Researcher: The target is a 2Fe-2S ferredoxin-type domain-containing protein.

Target sequence: MSTFPVLVQPAGLRFDAPTDTSVLLAAQAAGIKLPSSCRNGTCRACMCLLLEGEISYRIEWPGLSRDEKEEGWILPCVARAESALEIQAPLAAPIEAAAAPPRPLTGARR

Starting minibinder sequence: PYYLRTEEGRERMYYEIAERIKELFPNADVRMRFEEDVLRMLLERKKREYLFLFYVEDGELIINFFSDGGKPRRFNWFLQRDAFFRFLNEVAQQ

This is the structural model for those sequences.
């Protein structure tokens, strides 16, 4: 239905996020890797800074404090775009450039 | 533990822990959601809000805690149960 552009800083990566899909999954579908582990809003591995735009969450209580939300921190694994977004995610990279299978530093299972 | 092998067993354990937490916050308004193998408990008392997330990560039962004006905390239930309740006792007395 609706889609919104997402700009990922500092790398300058771009992808489109459908309004019914999490920002994390939309990045993945576009060949962009964002940090992730649990993908349900608990482990905070995907946490990044929202520089511009509006989001909503598919769950009521994401794993962020009220202070963190006010500072602009978001969890892309459970966030959906409600406008064009600009996010700061320094570890974002094209997926083909990051073909290593295990990622122990993020707490992901092998 | 074997009760952490199924979603039903995990859910039961989370609710048991949640009931023990609620005893430290009498008269609090409590709302709970169990979805996607995570129990989320929002507790409100004296106009302060506390959020508890219960889940299993790599076989360990994890409790994440968020409060107004405080830093997020993360506890491993089986390793840090005493420290967790000591911390909550301090929070509940505020």
């Amino acid at each position: 239905m609706s889609t919104f552009p997402v700009l990922v800083q500092p790398a300058g990566l771009r992808f489109d996020a459908p309004t019914d899909t999490s920002v994390l999954l939309a990045a993945q579908a576009a060949g962009i890797k964002l940090p992730s582990s649990c993908r349900n809003g608990t482990c905070r591995a995907c946490m990044c800074l929202l520089l511009e735009g509006e989001i909503s969450y598919r769950i009521e209580w994401p794993g962020l404090s009220r202070d963190e939300k006010e500072e602009g921190w978001i969890l892309p694994c459970v966030a959906r775009a409600e406008s064009a977004l600009e996010i700061q995610a320094p570890l974002a990279a094209p997926i083909e450039a990051a073909a290593a299978p295990p990622r122990p530093l993020t707490g992901a299972r092998r | 533990p074997y009760y952490l092998r199924t979603e039903e067993g995990r859910e039961r354990m989370y609710y048991e822990i949640a009931e023990r937490i609620k005893e430290l916050f009498p008269n609090a308004d409590v709302r709970m959601r169990f979805e996607e193998d995570v129990l989320r408990m929002l507790l409100e008392r004296k106009k302060r809000e506390y959020l508890f997330l219960f889940y299993v990560e790599d076989g360990e039962l994890i409790i994440n805690f968020f409060s107004d004006g405080g830093k997020p905390r993360r506890f491993n239930w089986f390793l840090q149960r005493d420290a967790f309740f000591r911390f909550l006792n301090e929070v509940a007395q505020q």

Modeller: All structures and binding effects here are inferred by computation rather than observed.

Researcher: Does predicted binding rise after the binder mutation Y55→A?

Modeller: No, it stays about flat. Y55, on the binder's third strand, rests against target T42, whereas alanine makes no steady contact. Binder V38 meanwhile picks up target N40. The ring appears dispensable in this setting, and the starting design remains the incumbent.

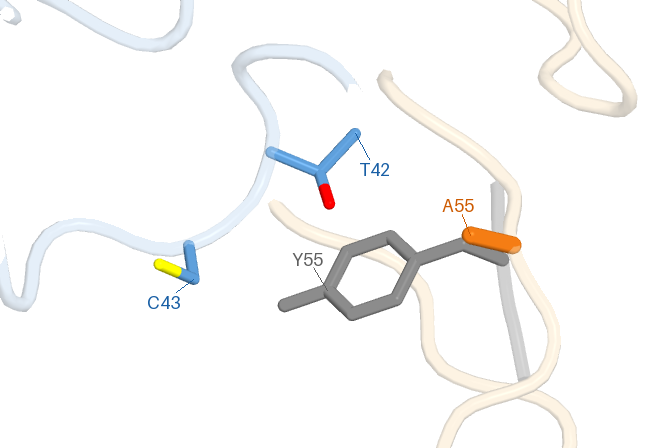
Y55→A near target T42 and C43, with the old side chain gray, the new one orange and target residues blue. These views use one predicted model apiece and draw its polar contacts as dashes; only those that persist from model to model count as bonds in the text.

Researcher: Is R33→A predicted to bind better, worse or the same as the incumbent?

Modeller: About the same, so it is not kept. On the first strand, R33 forms a salt bridge with target E60 and lies against target W61. Alanine only touches E60. Elsewhere, binder K47 gains a backbone hydrogen bond to target R66, and binder D68 approaches the like-charged target D67. The lost salt bridge seems inessential.

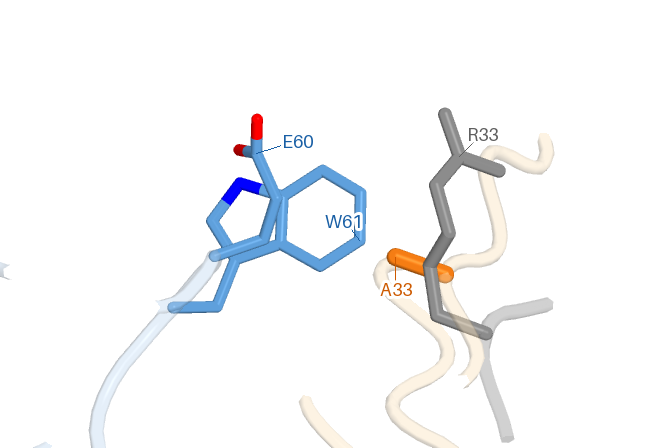
R33→A beside target E60 and W61.

Researcher: If we introduce E36→Q + E49→P, should we expect improvement?

Modeller: No, expect a large decline, and the pair is dropped. In the incumbent, loop residue E36 forms a salt bridge with target R58, and third-strand E49 forms one with target R66. The variant cannot be placed reliably on the target. Both charges disappear, and proline may disrupt the strand, but their effects cannot be separated.

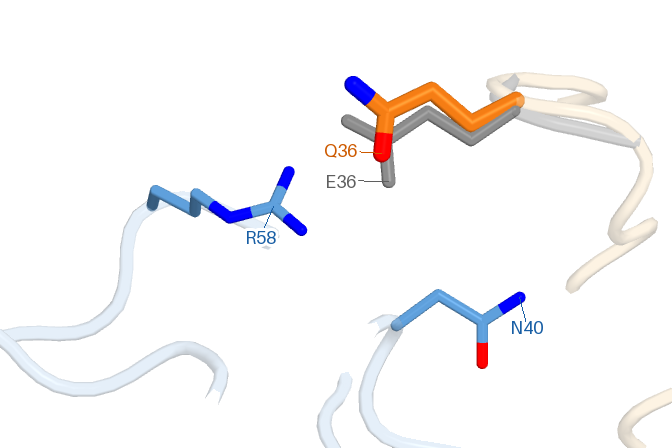
E36→Q near target N40 and R58, with the variant overlaid on the earlier design's pose.

Researcher: Might R40→M bind more poorly?

Modeller: Yes, much poorer binding is expected, so arginine stays. From the second strand, binder R40 hydrogen-bonds to the backbone of target N40 and lies along target I59 and W61. With methionine, no dependable binding arrangement emerges. Methionine is long and greasy but cannot donate that hydrogen bond, suggesting that arginine's charged tip matters.

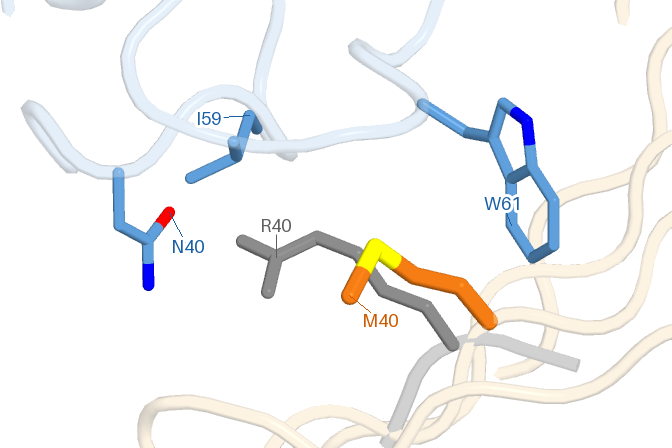
R40→M among target N40, I59 and W61.

Researcher: Consider R31→Q. Does it raise, lower or preserve predicted binding?

Modeller: It roughly preserves it. Arginine and glutamine both lean on target W61 from the first strand, so this contact apparently needs no positive charge. The incumbent stands.

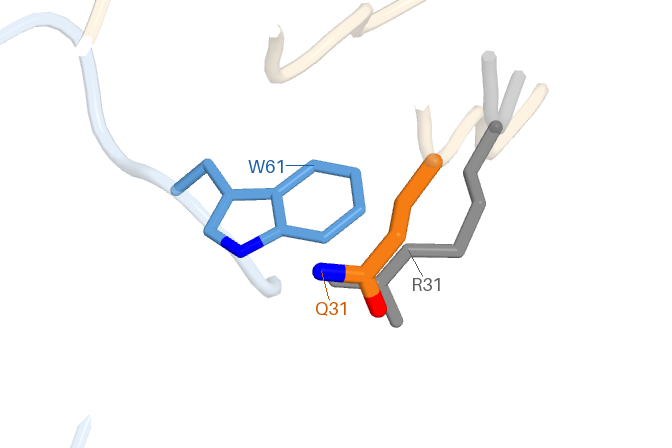
R31→Q beside target W61.

Researcher: Does modelled binding rise after L53→Q?

Modeller: Yes, it rises. Leucine on the third strand simply touches target T42. Glutamine still does, and adds hydrogen bonds to the backbone of target G41 and W61. Its amide probably satisfies polar groups that leucine cannot. Binder R33 also gains packing against target E60, binder K47 makes a backbone hydrogen bond to target R66, and binder D68 nears target D67. This variant becomes the incumbent.

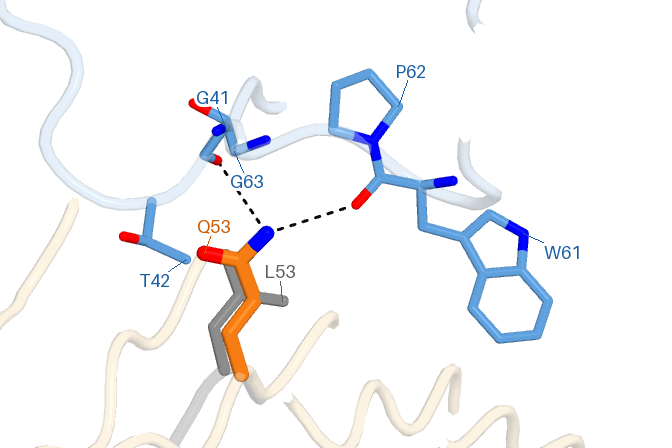
L53→Q among target G41, T42, W61, P62 and G63.

Researcher: Is Y55→H better, worse or the same for binding?

Modeller: Worse, by prediction, so tyrosine stays. Both rings touch target T42, and the contacts do not explain the decline. Alanine is tolerated here in the starting design, so smaller size alone is an unlikely cause.

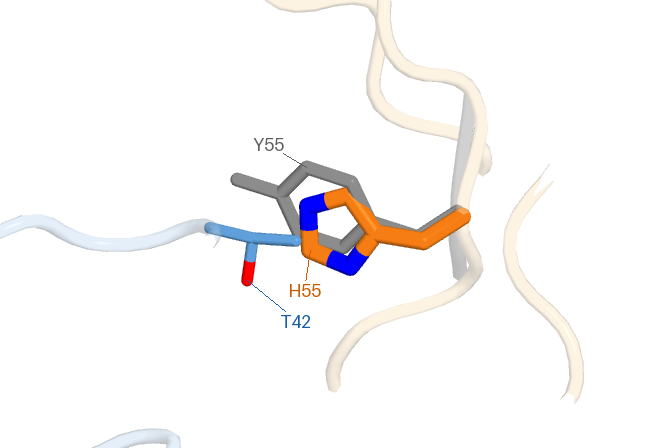
Y55→H beside target T42.

Researcher: Should we expect E35→Q + K47→L to improve the binder?

Modeller: Yes, improvement is expected. First-strand E35 only grazes target I59 and E60, while glutamine settles against I59 and hydrogen-bonds to the E60 backbone. Removing a negative charge near E60 may also help. Binder loop position 47 keeps its backbone hydrogen bond to target R66. Binder E36 gains packing against target R58 and I59, while binder F66 loses target L64. Neither mutation can be credited alone, and both join the incumbent.

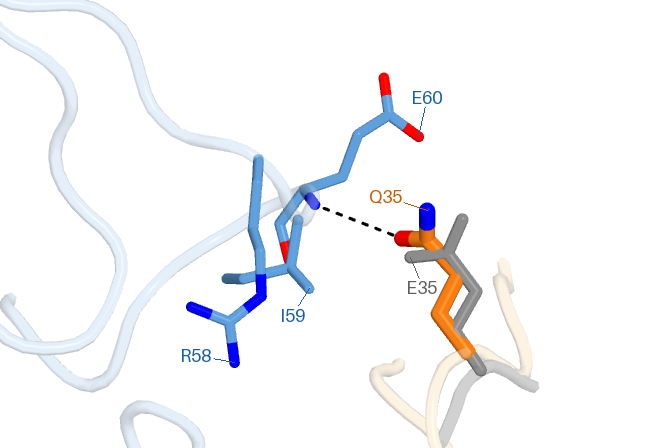
E35→Q near target R58, I59 and E60.

Researcher: Might Q35→V + L47→W weaken binding?

Modeller: Yes, far weaker binding is predicted, and neither is kept. Valine still touches target I59 but loses the hydrogen bond to target E60. Tryptophan retains the backbone bond to target R66. Binder E36 loses its packing against target R58 and I59, and binder R40 loses I59 while gaining a bond to the target W61 backbone. The missing amide, the added bulk or both could be responsible.

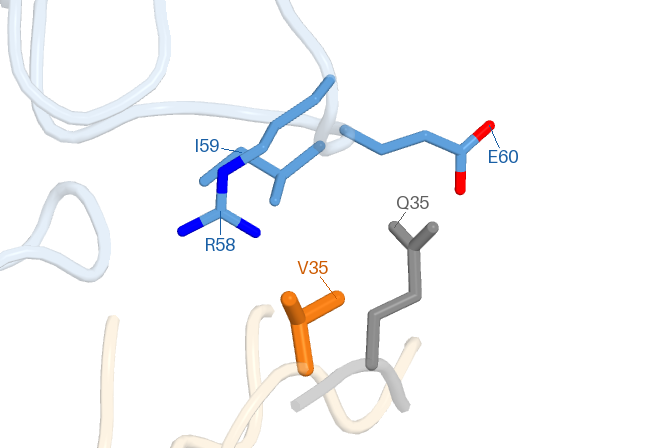
Q35→V near target R58, I59 and E60.

Researcher: Consider E36→D + Q53→R. Is binding raised, lowered or preserved?

Modeller: It is predicted to fall sharply, with no reliable placement on the target, so the incumbent holds. Aspartate shortens the side chain that reaches target R58 and I59. Arginine puts a longer, charged group where Q53 bonds to the backbone of target G41 and W61. Either could spoil the fit.

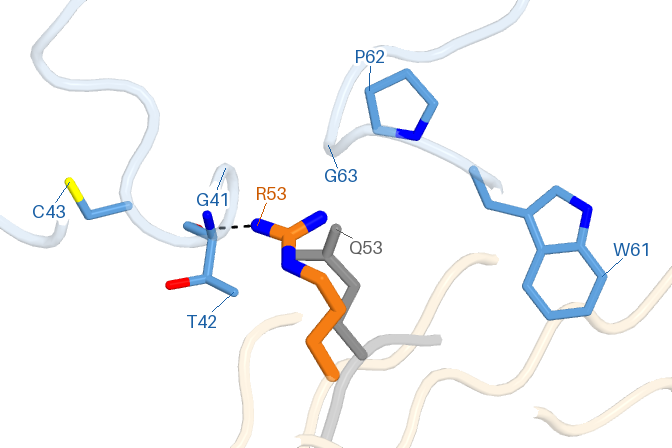
Q53→R among target G41, T42, C43, W61, P62 and G63.

Researcher: Does computed binding rise after M32→E?

Modeller: No, it falls steeply, and methionine stays. First-strand M32 only brushes target W61, yet the variant has no convincing bound arrangement. So slight a contact does not explain the loss. Methionine may support the binder's own fold in a way that a charged residue cannot.

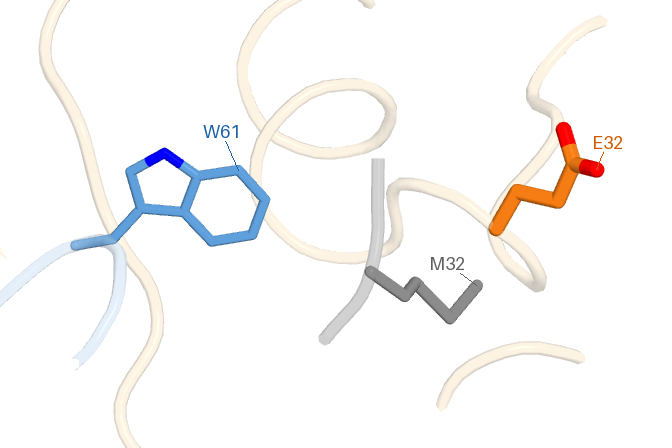
M32→E near target W61, with the variant overlaid on the earlier design's pose.

Researcher: Is L51→P + S67→Q better, worse or the same as the incumbent?

Modeller: Far worse in predicted binding, so both are dropped. Third-strand L51 presses against target W61, whereas proline only skims it and its neighbours. Loop residue S67 lightly touches target S65 and D67, and glutamine holds no steady contact. Binder R40 loses its packing against W61, and binder E36 against target R58 and I59, although binder E49 gains a salt bridge with target K69. Proline lacks a backbone NH and may distort the sheet, but this trial does not isolate it.

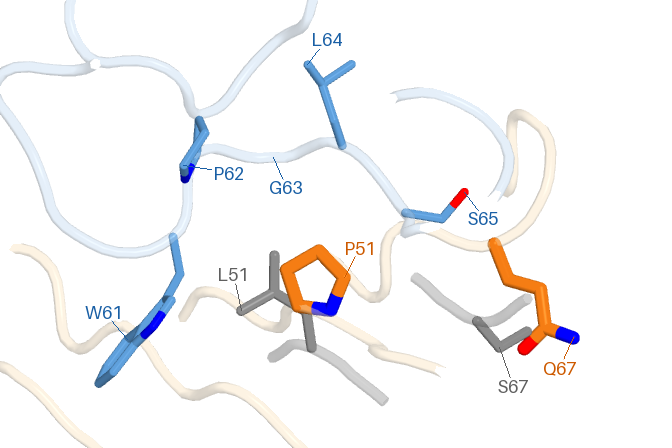
L51→P + S67→Q with target W61, P62, G63, L64 and S65.

Researcher: If we introduce Y15→F + R86→D, should binding improve?

Modeller: No, expect no meaningful change. These positions lie on the binder's first and second helices, with no steady target contact before or after. Neither mutation is carried forward.

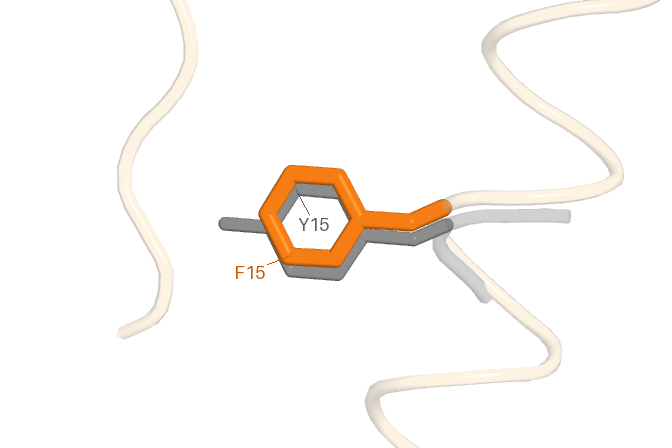
Y15→F, with no target residue close enough to be drawn.

Researcher: Might R40→Y + D68→N bind more poorly?

Modeller: Yes, much poorer binding is expected, with no trustworthy pose, and the incumbent remains. Tyrosine may be unable to reproduce arginine's bond to the target N40 backbone while fitting against target I59 and W61. Binder loop residue D68 bonds to the backbone of target D67 and forms a salt bridge with target R66. Asparagine removes the like-charge pairing with D67, but also that bridge. Either mutation could contribute, though the earlier methionine trial suggests that binder position 40 is sensitive.

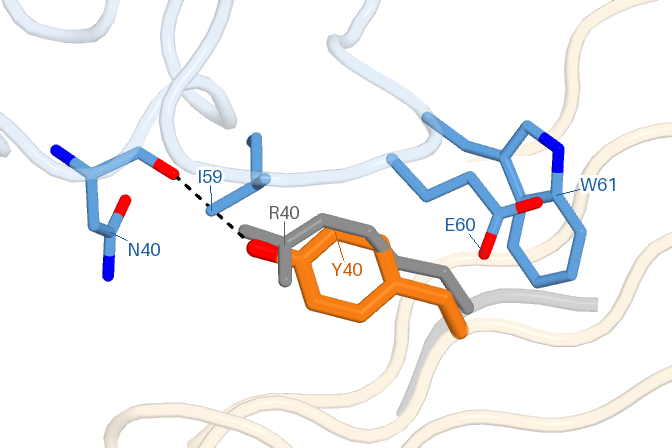
R40→Y among target N40, I59, E60 and W61.

Researcher: Consider R33→A + V38→I. Does it raise, lower or preserve predicted binding?

Modeller: It raises it, and both enter the incumbent. Alanine still touches target E60 but gives up the salt bridge and the contact with target W61. On the second strand, valine touches target T42, while the larger isoleucine meets target N40. Binder D68 gains a hydrogen bond to the target R66 backbone, though binder Q35 and E36 lose packing against target I59, and E36 also against target R58. R33→A alone is neutral in the starting design, which hints at a role for isoleucine, but the backgrounds differ.

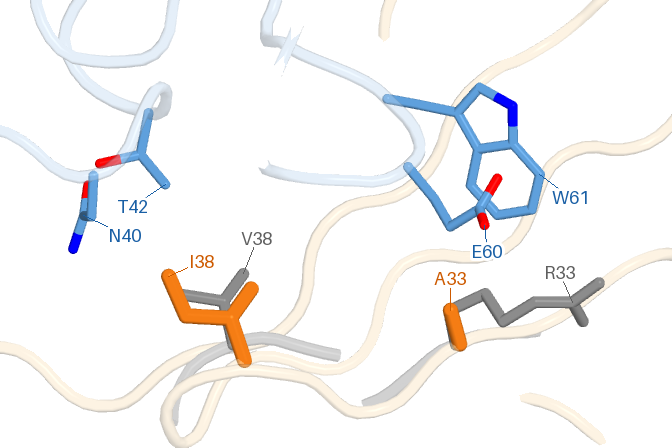
R33→A + V38→I with target N40, T42, E60 and W61.

Researcher: Does predicted binding rise after M32→R + E49→D?

Modeller: No, it drops greatly, and the pair is discarded. In the incumbent, M32 scarcely reaches target W61 and E49 rests against target R66. The variant cannot be positioned with confidence. A charge at binder position 32 again accompanies a large loss, consistent with a structural role, but the shorter aspartate may also contribute.

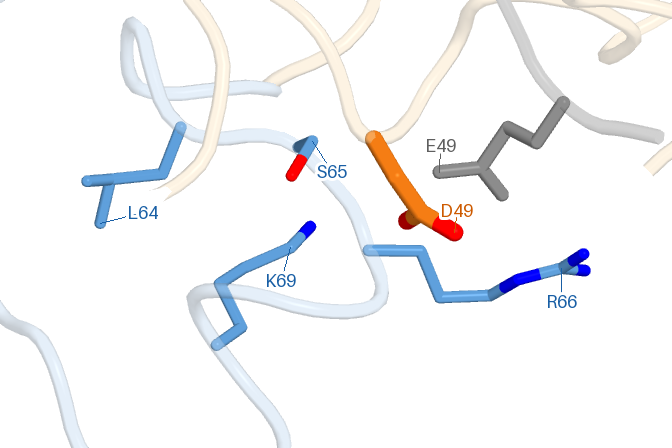
E49→D near target L64, S65, R66 and K69, with the variant overlaid on the earlier design's pose.

Researcher: Which design is best overall?

Modeller: The one carrying R33→A + E35→Q + V38→I + K47→L + L53→Q. It is predicted to bind far better than the start, with a confidently modelled interface.

Final sequence: PYYLRTEEGRERMYYEIAERIKELFPNADVRMAFQEDILRMLLERKLREYLFQFYVEDGELIINFFSDGGKPRRFNWFLQRDAFFRFLNEVAQQ

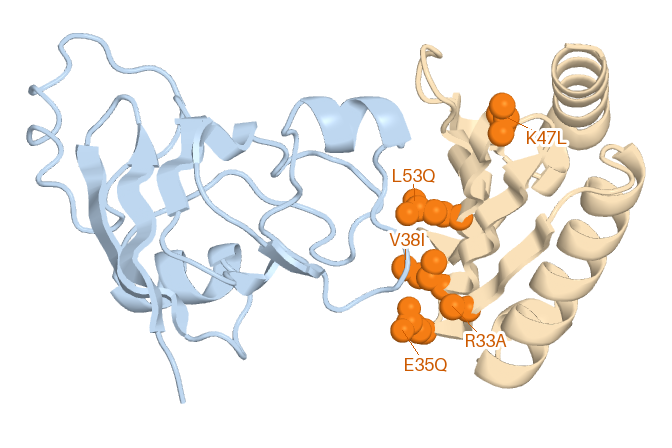
The final complex, with the target pale blue, the binder pale orange and side chains that differ from the start as orange spheres.

Researcher: What does this target want from a binder?

Modeller: The predictions favor a sheet that offers hydrogen bonds to the backbone of the target's loops. Binder R40 reaches target N40 and W61, binder Q53 reaches target G41 and W61, and binder Q35 and N64 reach target E60 and T42, respectively. That suggests arginine at 40 and neutral amides at the other three, though N64 is untested.

They also favor hydrocarbon surface around target W61, supplied by binder L42, L51 and the stems of R31 and R40. Binder I38 covers target N40, and binder F66 and P72 meet target R44. Acidic side chains complement the target's other arginines, with binder E36 facing R58, and binder E44, E49 and D68 facing R66.

Binder positions 31 and 33 appear not to need a charge. The predictions argue against replacing binder R40, putting a charge at 32 or placing histidine at 55. From paired mutations only, they also discourage proline in the third strand, valine at 35 and arginine at 53.